Student: How does a binder cover a site where greasy side chains lie among acidic groups and exposed backbone, without burying polar atoms that have no partner? The target is a SnoaL-like domain-containing protein from Actinomycetes: MSITTRELFEHYHACWEARDPDRIAELHTDDSVFHLHSGGQAPARGRAAIRETAAGMFELVPDLAFERISLRVGEDFWAVQFKMTGTSAAGAKVNVDLVDYVLVEDGAVKEKHSYVDGVAMQAALAPAEVAP

The starting design is a 79-residue helical minibinder: SKGMTLEEAREEARREARRALEENGVEDPEEAMRQVDLILNVQETPEEVERALDAIKKAIRHGPQMLYFLASIVVTAAQ

Backbone model:
């Protein structure tokens, strides 16, 4: 029995609310990618790397939470705006907006692209100091 | 860290972070250290540096996306 994209969205985010990396990874395809678009780093590829990425986020922000701002669901994708909150292990208060653009294949997450409001982050990495 | 100046705490934290990068076989340690420096440079006390170092070590163990993730939220919060 196939799951709708909206049903997958709700189930997937219940796993994030539960802070359960194993269940998050299980809802991805075996060749899935999770790309945190923050400074051009490579994505996590495959369920093992995705599990580790989610586990790392929960270790760095043990009270990580997401307030849903808006959601658009298509047949095989969703775009969701969240406010991400918590207190990082470094003591920083997390209060940032993000957008996830997610592609769905066969009732599972095939690609997850997260874009965090990191304009200040990009400015801190500006080439003027260390241009190649 | 007790009794250290902020500068001394940052330098010690940089040494420990470099050691952690080596221990975890990080492919591009120069780039990783740039992320470490972004995190350390916004800390205002030796105690903040020590907490940041603990978080940096956790991020290094989880992979390069996690160090960028930590840097992003720490730098954003400092503004």
């Amino acid at each position: 029995m196939s799951i709708t994209t909206r049903e997958l969205f709700e189930h997937y985010h219940a796993c994030w609310e539960a802070r359960d990396p194993d269940r998050i990874a299980e809802l991805h395809t075996d060749d899935s990618v999770f790309h945190l678009h923050s400074g051009g780093q490579a994505p996590a590829r495959g369920r093992a790397a995705i599990r580790e990425t989610a586990a790392g986020m929960f270790e760095l922000v043990p009270d990580l939470a997401f307030e849903r701002i808006s959601l658009r669901v298509g047949e095989d994708f969703w775009a969701v705006q969240f406010k991400m909150t918590g207190t990082s292990a470094a003591g920083a208060k997390v209060n940032v907006d993000l957008v996830d653009y997610v592609l769905v294949e066969d009732g599972a997450v095939k690609e997850k692209h997260s874009y965090v409001d990191g304009v200040a982050m990009q400015a801190a990495l500006a080439p003027a100091e260390v241009a190649p | 860290s007790k009794g250290m100046t902020l500068e001394e705490a940052r330098e010690e934290a940089r040494r420990e972070a470099r050691r952690a990068l080596e221990e975890n076989g990080v492919e591009d340690p120069e780039e990783a250290m740039r992320q470490v420096d972004l995190i350390l440079n916004v800390q205002e006390t030796p105690e903040e540096v020590e907490r940041a170092l603990d978080a940096i070590k956790k991020a290094i163990r989880h992979g390069p996306q996690m160090l960028y993730f930590l840097a992003s939220i720490v730098v954003t919060a400092a503004q």

Tutor: We can examine that step by step, comparing each variant with the best design so far. All the structures and binding changes here are computed predictions, not observations.

Student: Is Q to Y at position 65 likely to harm binding?

Tutor: Yes, it is predicted to be harmful. On binder helix 4, Q65 hydrogen-bonds to the backbone of target F34 and L36. Tyrosine keeps only the L36 bond and trades contact with target A42 and P43 for Q41 and T53. Glutamine's amide, with separate donor and acceptor atoms, probably matches this backbone better.

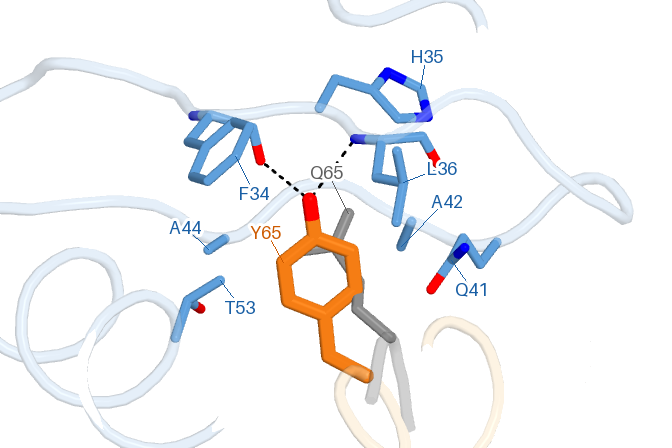
Q to Y at position 65, with the old side chain gray, the new one orange, and target residues, including F34 and L36, blue. Only one of the repeated predictions is pictured each time, with dashes for its possible hydrogen bonds; the description keeps to bonds found in a majority of the models.

Student: Is Q to M at position 43, with L to H at position 70, an improvement?

Tutor: No, it is a predicted step backward. The binder's loop residue Q43 grazes target A90, while L70, on helix 4, rests against target L60. A polar histidine may suit that leucine poorly, but the variant has no reliable placement, and neither substitution is isolated.

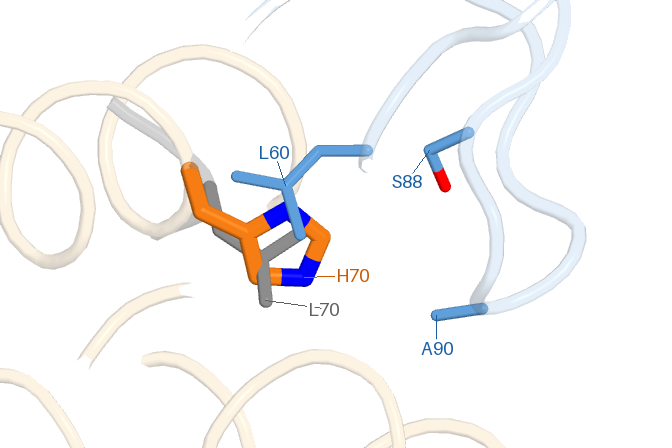
L to H at position 70, near target L60, S88 and A90.

Student: Does Q to L at position 65 tend to improve or spoil binding?

Tutor: It tends to spoil it in the model. Leucine touches target L36 and Q41, but its side chain cannot hydrogen-bond. As with tyrosine, the lost backbone bonding seems to matter.

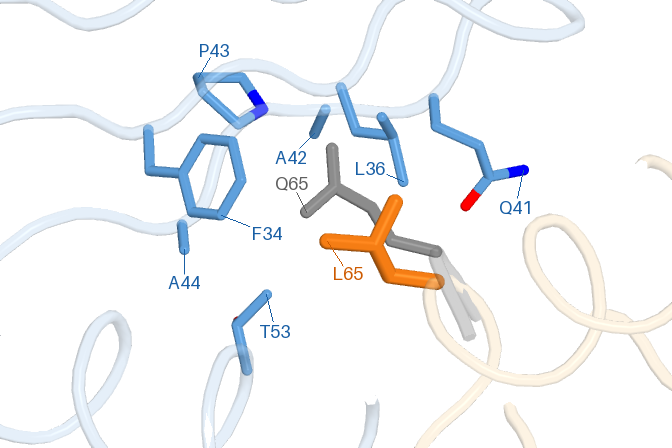
Q to L at position 65, near target F34, L36 and Q41.

Student: Is L to F at position 38, with I to V at position 73, an upgrade?

Tutor: No, it is a predicted downgrade. On binder helix 2, L38 meets target M121 and L125, whereas phenylalanine keeps only L125. On helix 4, the smaller valine still reaches target V94, and binder F69 gains target V61. Either substitution could loosen the nonpolar fit.

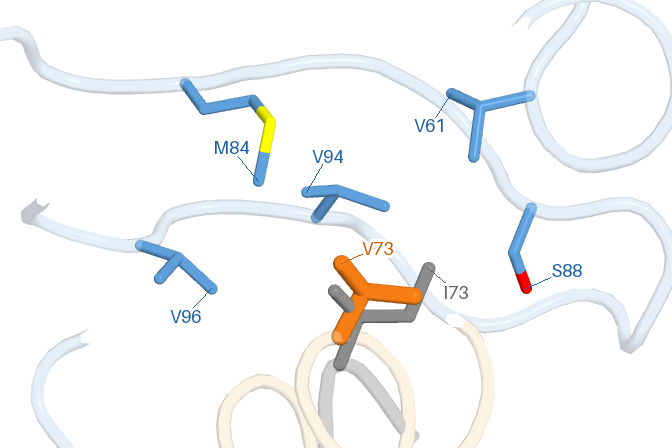
I to V at position 73, near target V61, M84 and V94.

Student: Is the variant with K to R at position 58 and I to V at position 73 predicted to bind more strongly?

Tutor: No, it is predicted to bind more weakly. On binder helix 3, arginine turns lysine's contact with target E59 into a salt bridge, and valine keeps target V94, so the contacts don't explain the loss. Valine appears in both weaker pairs, which casts suspicion on it without settling the matter.

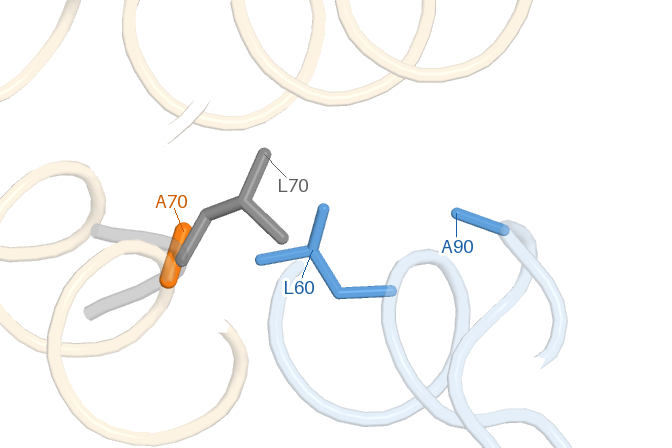
L to A at position 70, near target L60 and A90.

Student: Is the variant with K to R at position 58 and I to V at position 73 worse at binding?

Tutor: Yes, its predicted binding is worse, but that step belongs after another, which pairs E to R at position 11 with L to A at position 70. That pair is also predicted to bind more weakly, with no dependable placement. Binder E11, on helix 1, has no steady target contact, so shortening L70 beside target L60 is the likelier cause, though it is not isolated. Neither pair is kept.

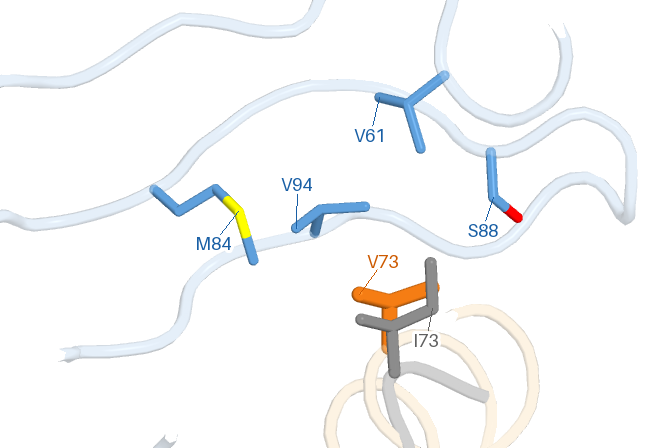
I to V at position 73, near target M84, S88 and V94.

Student: Is M to T at position 66, with L to K at position 70, likely to be harmful?

Tutor: Yes, the predicted harm is large. On helix 4, binder M66 lies against target G56, M57 and L60, and binder L70 shares L60. A short polar residue and a charged one plausibly spoil this greasy patch, although the variant's placement is too uncertain to show how.

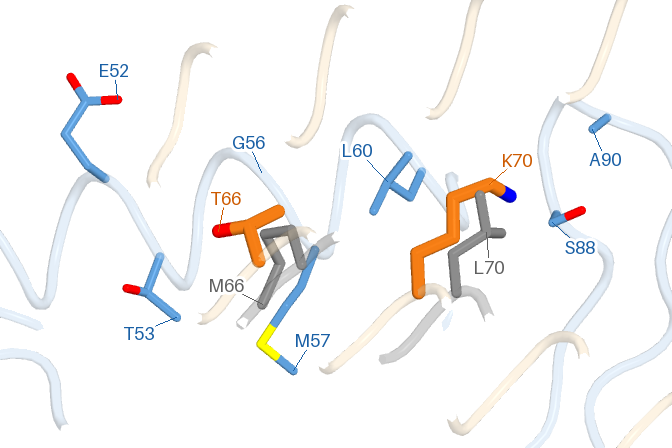
M to T at position 66 and L to K at position 70, near target G56, M57 and L60.

Student: Is F to I at position 69 an improvement over the best design so far?

Tutor: No, the model makes it a long step backward. Binder F69 reaches from helix 4 to target M57 and M84, and with isoleucine no convincing complex emerges. Being hydrophobic is apparently not enough; the methionines may need the ring's reach and broad face.

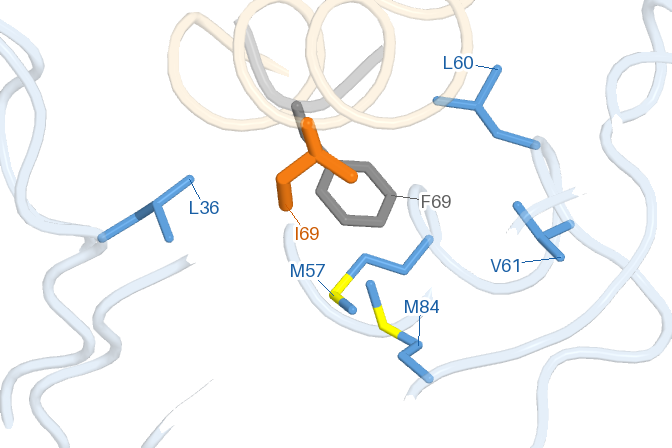
F to I at position 69, near target M57, V61 and M84.

Student: Does K to H at position 58, with A to Y at position 77, improve or spoil binding?

Tutor: It is predicted to spoil it badly. Binder K58 touches target E59, and A77, late in helix 4, sits against target A92 and K93. Histidine largely gives up the positive charge, and tyrosine may be too bulky. Without a trustworthy pose, both remain guesses.

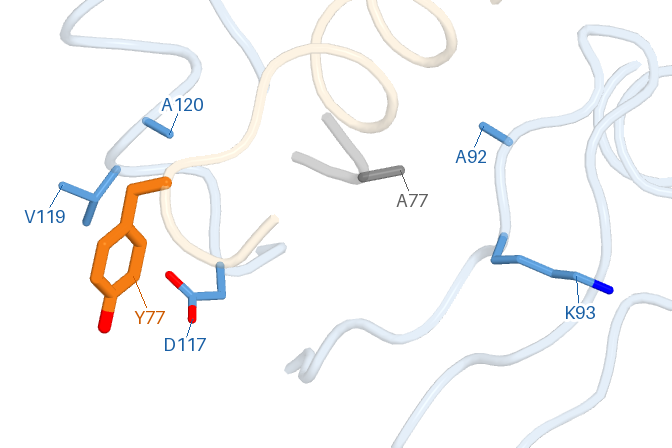
A to Y at position 77, laid onto the earlier design's pose, near target A92 and K93.

Student: Is A to G at position 32, with A to F at position 52, an upgrade?

Tutor: Yes, it is a predicted upgrade, and both carry forward. On binder helix 3, A52 only brushes target A90, while phenylalanine lies against A90 and A92. Binder F69 gains target L60 and V61, though binder A55 loses target A89 and A90. Position 32, on helix 2, has no steady contact either way. The ring covering small nonpolar residues is a plausible cause, but the pair shares the credit.

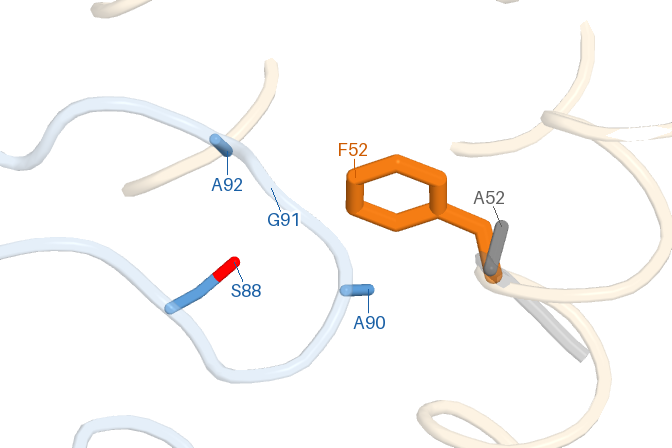
A to F at position 52, near target A90, G91 and A92.

Student: Is the variant with S to P at position 72 and I to L at position 73 predicted to bind more strongly?

Tutor: No, it is expected to bind far more weakly. Binder S72 skims target V96, V116 and M121. Proline settles against M121, and leucine adds target V96 to V94, so these contacts don't explain it. Proline lacks a backbone NH and may disturb helix 4, though leucine could contribute.

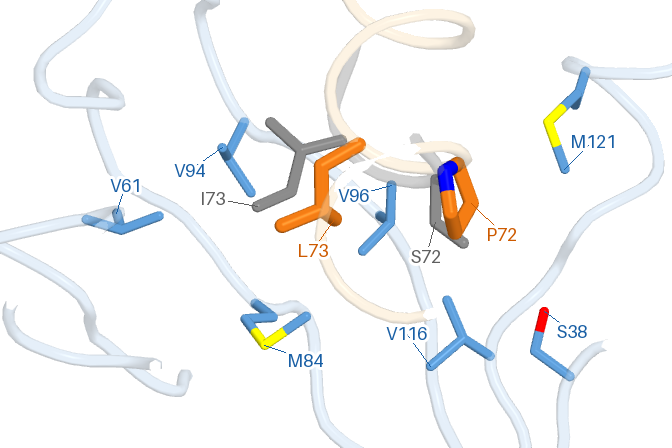
S to P at position 72 and I to L at position 73, near target V94, V96 and M121.

Student: Is S to D at position 72 worse than the best design so far?

Tutor: Yes, it is computed to be worse, despite a new hydrogen bond to target S38 and another between binder Y68 and target Q41. Putting a charge near serine's nonpolar neighbours may cost more than those bonds return.

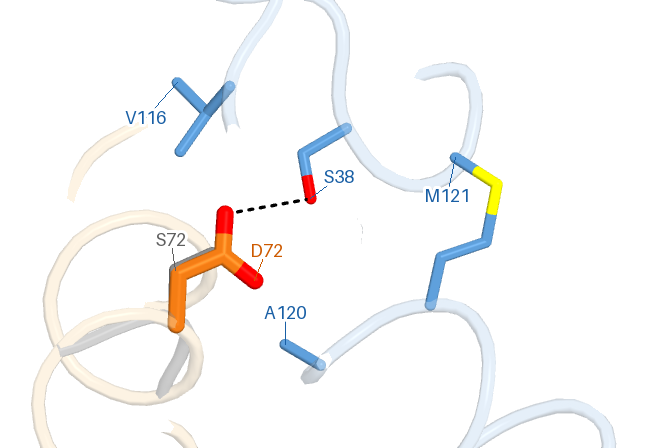
S to D at position 72, near target S38, V116 and M121.

Student: Is Y to W at position 68, with L to M at position 70, likely to be harmful?

Tutor: No, it is predicted to be about neutral, and is not kept. On helix 4, binder Y68 meets target S38 and M121, while tryptophan meets S38, G39 and Q41. Methionine, like leucine in this design, only grazes target L60. Preserving aromatic and greasy character seems tolerated.

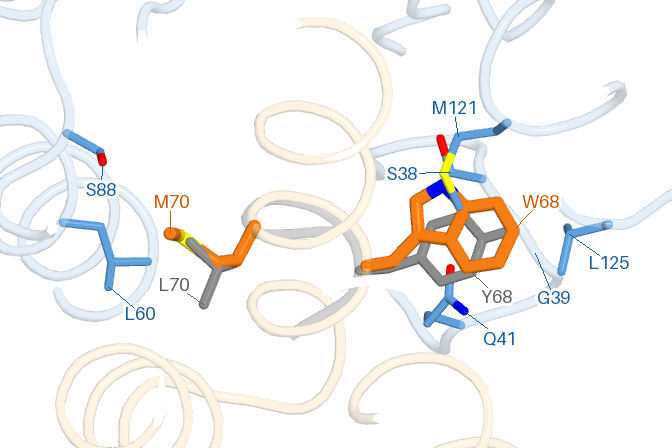
Y to W at position 68 and L to M at position 70, near target S38, Q41 and L60.

Student: Is F to E at position 69, with A to E at position 71, an improvement?

Tutor: No, it is a large predicted setback, with no reliable pose. Binder F69 now sits among target M57, L60, V61 and M84, and A71, also on helix 4, brushes target M121. Carboxylates probably suit these oily surroundings poorly, though their effects cannot be separated.

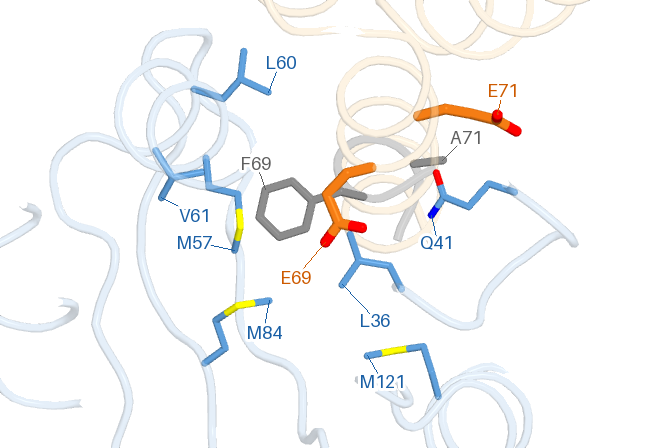
F to E at position 69 and A to E at position 71, near target M57, M84 and M121.

Student: Does A to L at position 71 tend to improve or spoil binding?

Tutor: It spoils predicted binding severely. Leucine makes only the same glancing contact with target M121, while binder F52 loses target A90 and A92. The added bulk may shift the binder, and a new salt bridge from binder R61 to target E59 does not compensate.

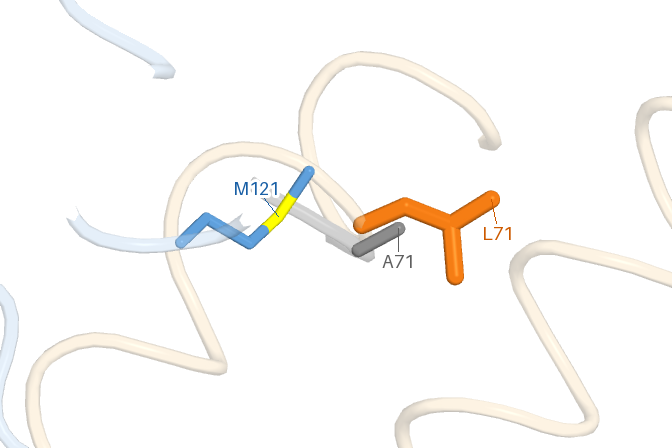
A to L at position 71, near target M121.

Student: Is Q to M at position 35 an upgrade?

Tutor: Yes, it is a computed upgrade, and it carries forward. On binder helix 2, glutamine lightly touches target Q41, whereas methionine brushes target M121 and L125. Binder L38 gains target M121 and binder V75 gains target A124, although binder F69 and T76 lose contacts. Methionine may help its neighbours settle against this nonpolar target helix.

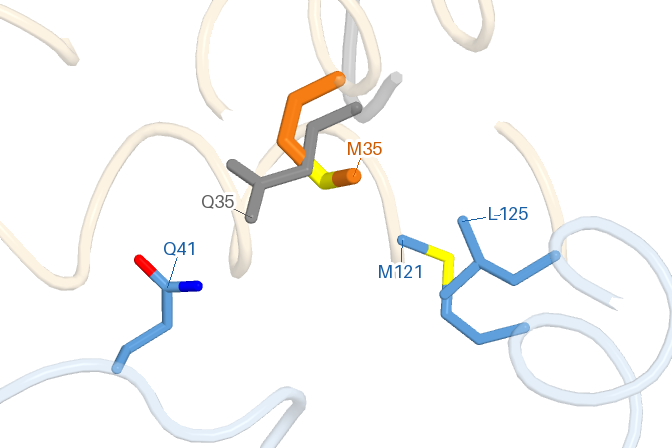
Q to M at position 35, near target Q41, M121 and L125.

Student: Is the variant with A to F at position 71 predicted to bind more strongly?

Tutor: No, its modelled binding is far weaker. Like alanine, the ring scarcely reaches target M121. Binder L38 loses target M121 and L125, and binder F52 loses target A90. As with leucine, bulk here seems to displace contacts elsewhere.

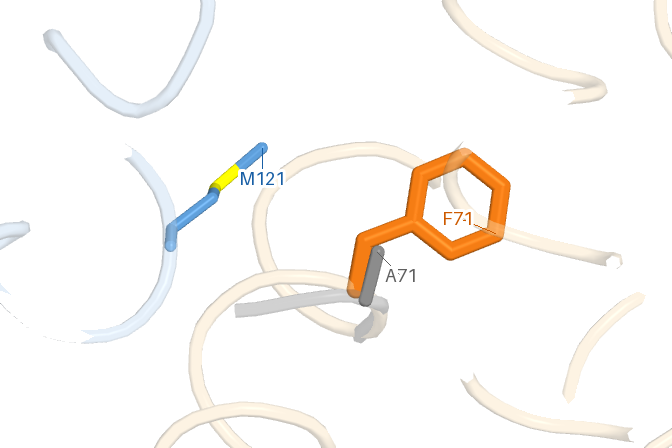
A to F at position 71, near target M121.

Student: Which design is best overall?

Tutor: The one with A to G at position 32, Q to M at position 35 and A to F at position 52. It has a confidently modelled interface and is predicted to bind far better than the start: SKGMTLEEAREEARREARRALEENGVEDPEEGMRMVDLILNVQETPEEVERFLDAIKKAIRHGPQMLYFLASIVVTAAQ

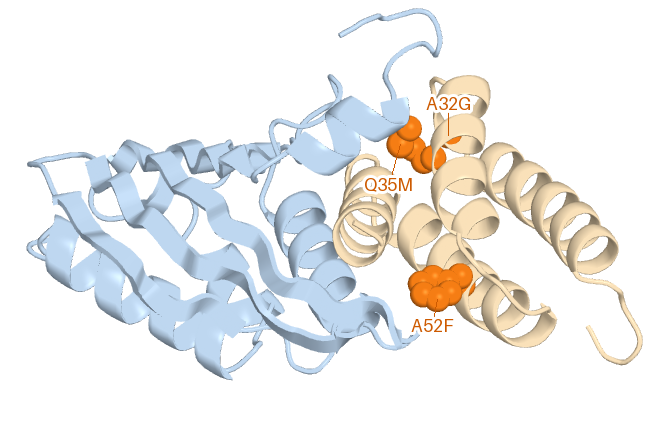
The final complex, with the target pale blue, the binder pale orange, and side chains that differ from the start as orange spheres.

Student: What does this target want from a binder?

Tutor: The predictions favor an interface centred on binder helix 4, with glutamine at 65 for the backbone of target F34 and L36, and phenylalanine at 69 against target M57 and M84. Paired substitutions suggest, less firmly, keeping methionine at 66, an aromatic at 68, leucine or methionine at 70 and isoleucine at 73. Binder H62 hydrogen-bonds to target E52 and E59, though no step varies it.

At the edges, they favor nonpolar cover: binder M35 and L38 near target M121 and L125, and binder F52, which arrives with G32, over target A90 and A92. They favor keeping alanine at 71 and serine at 72, and avoiding bulk at 71, proline within helix 4 and charges facing the greasy patches.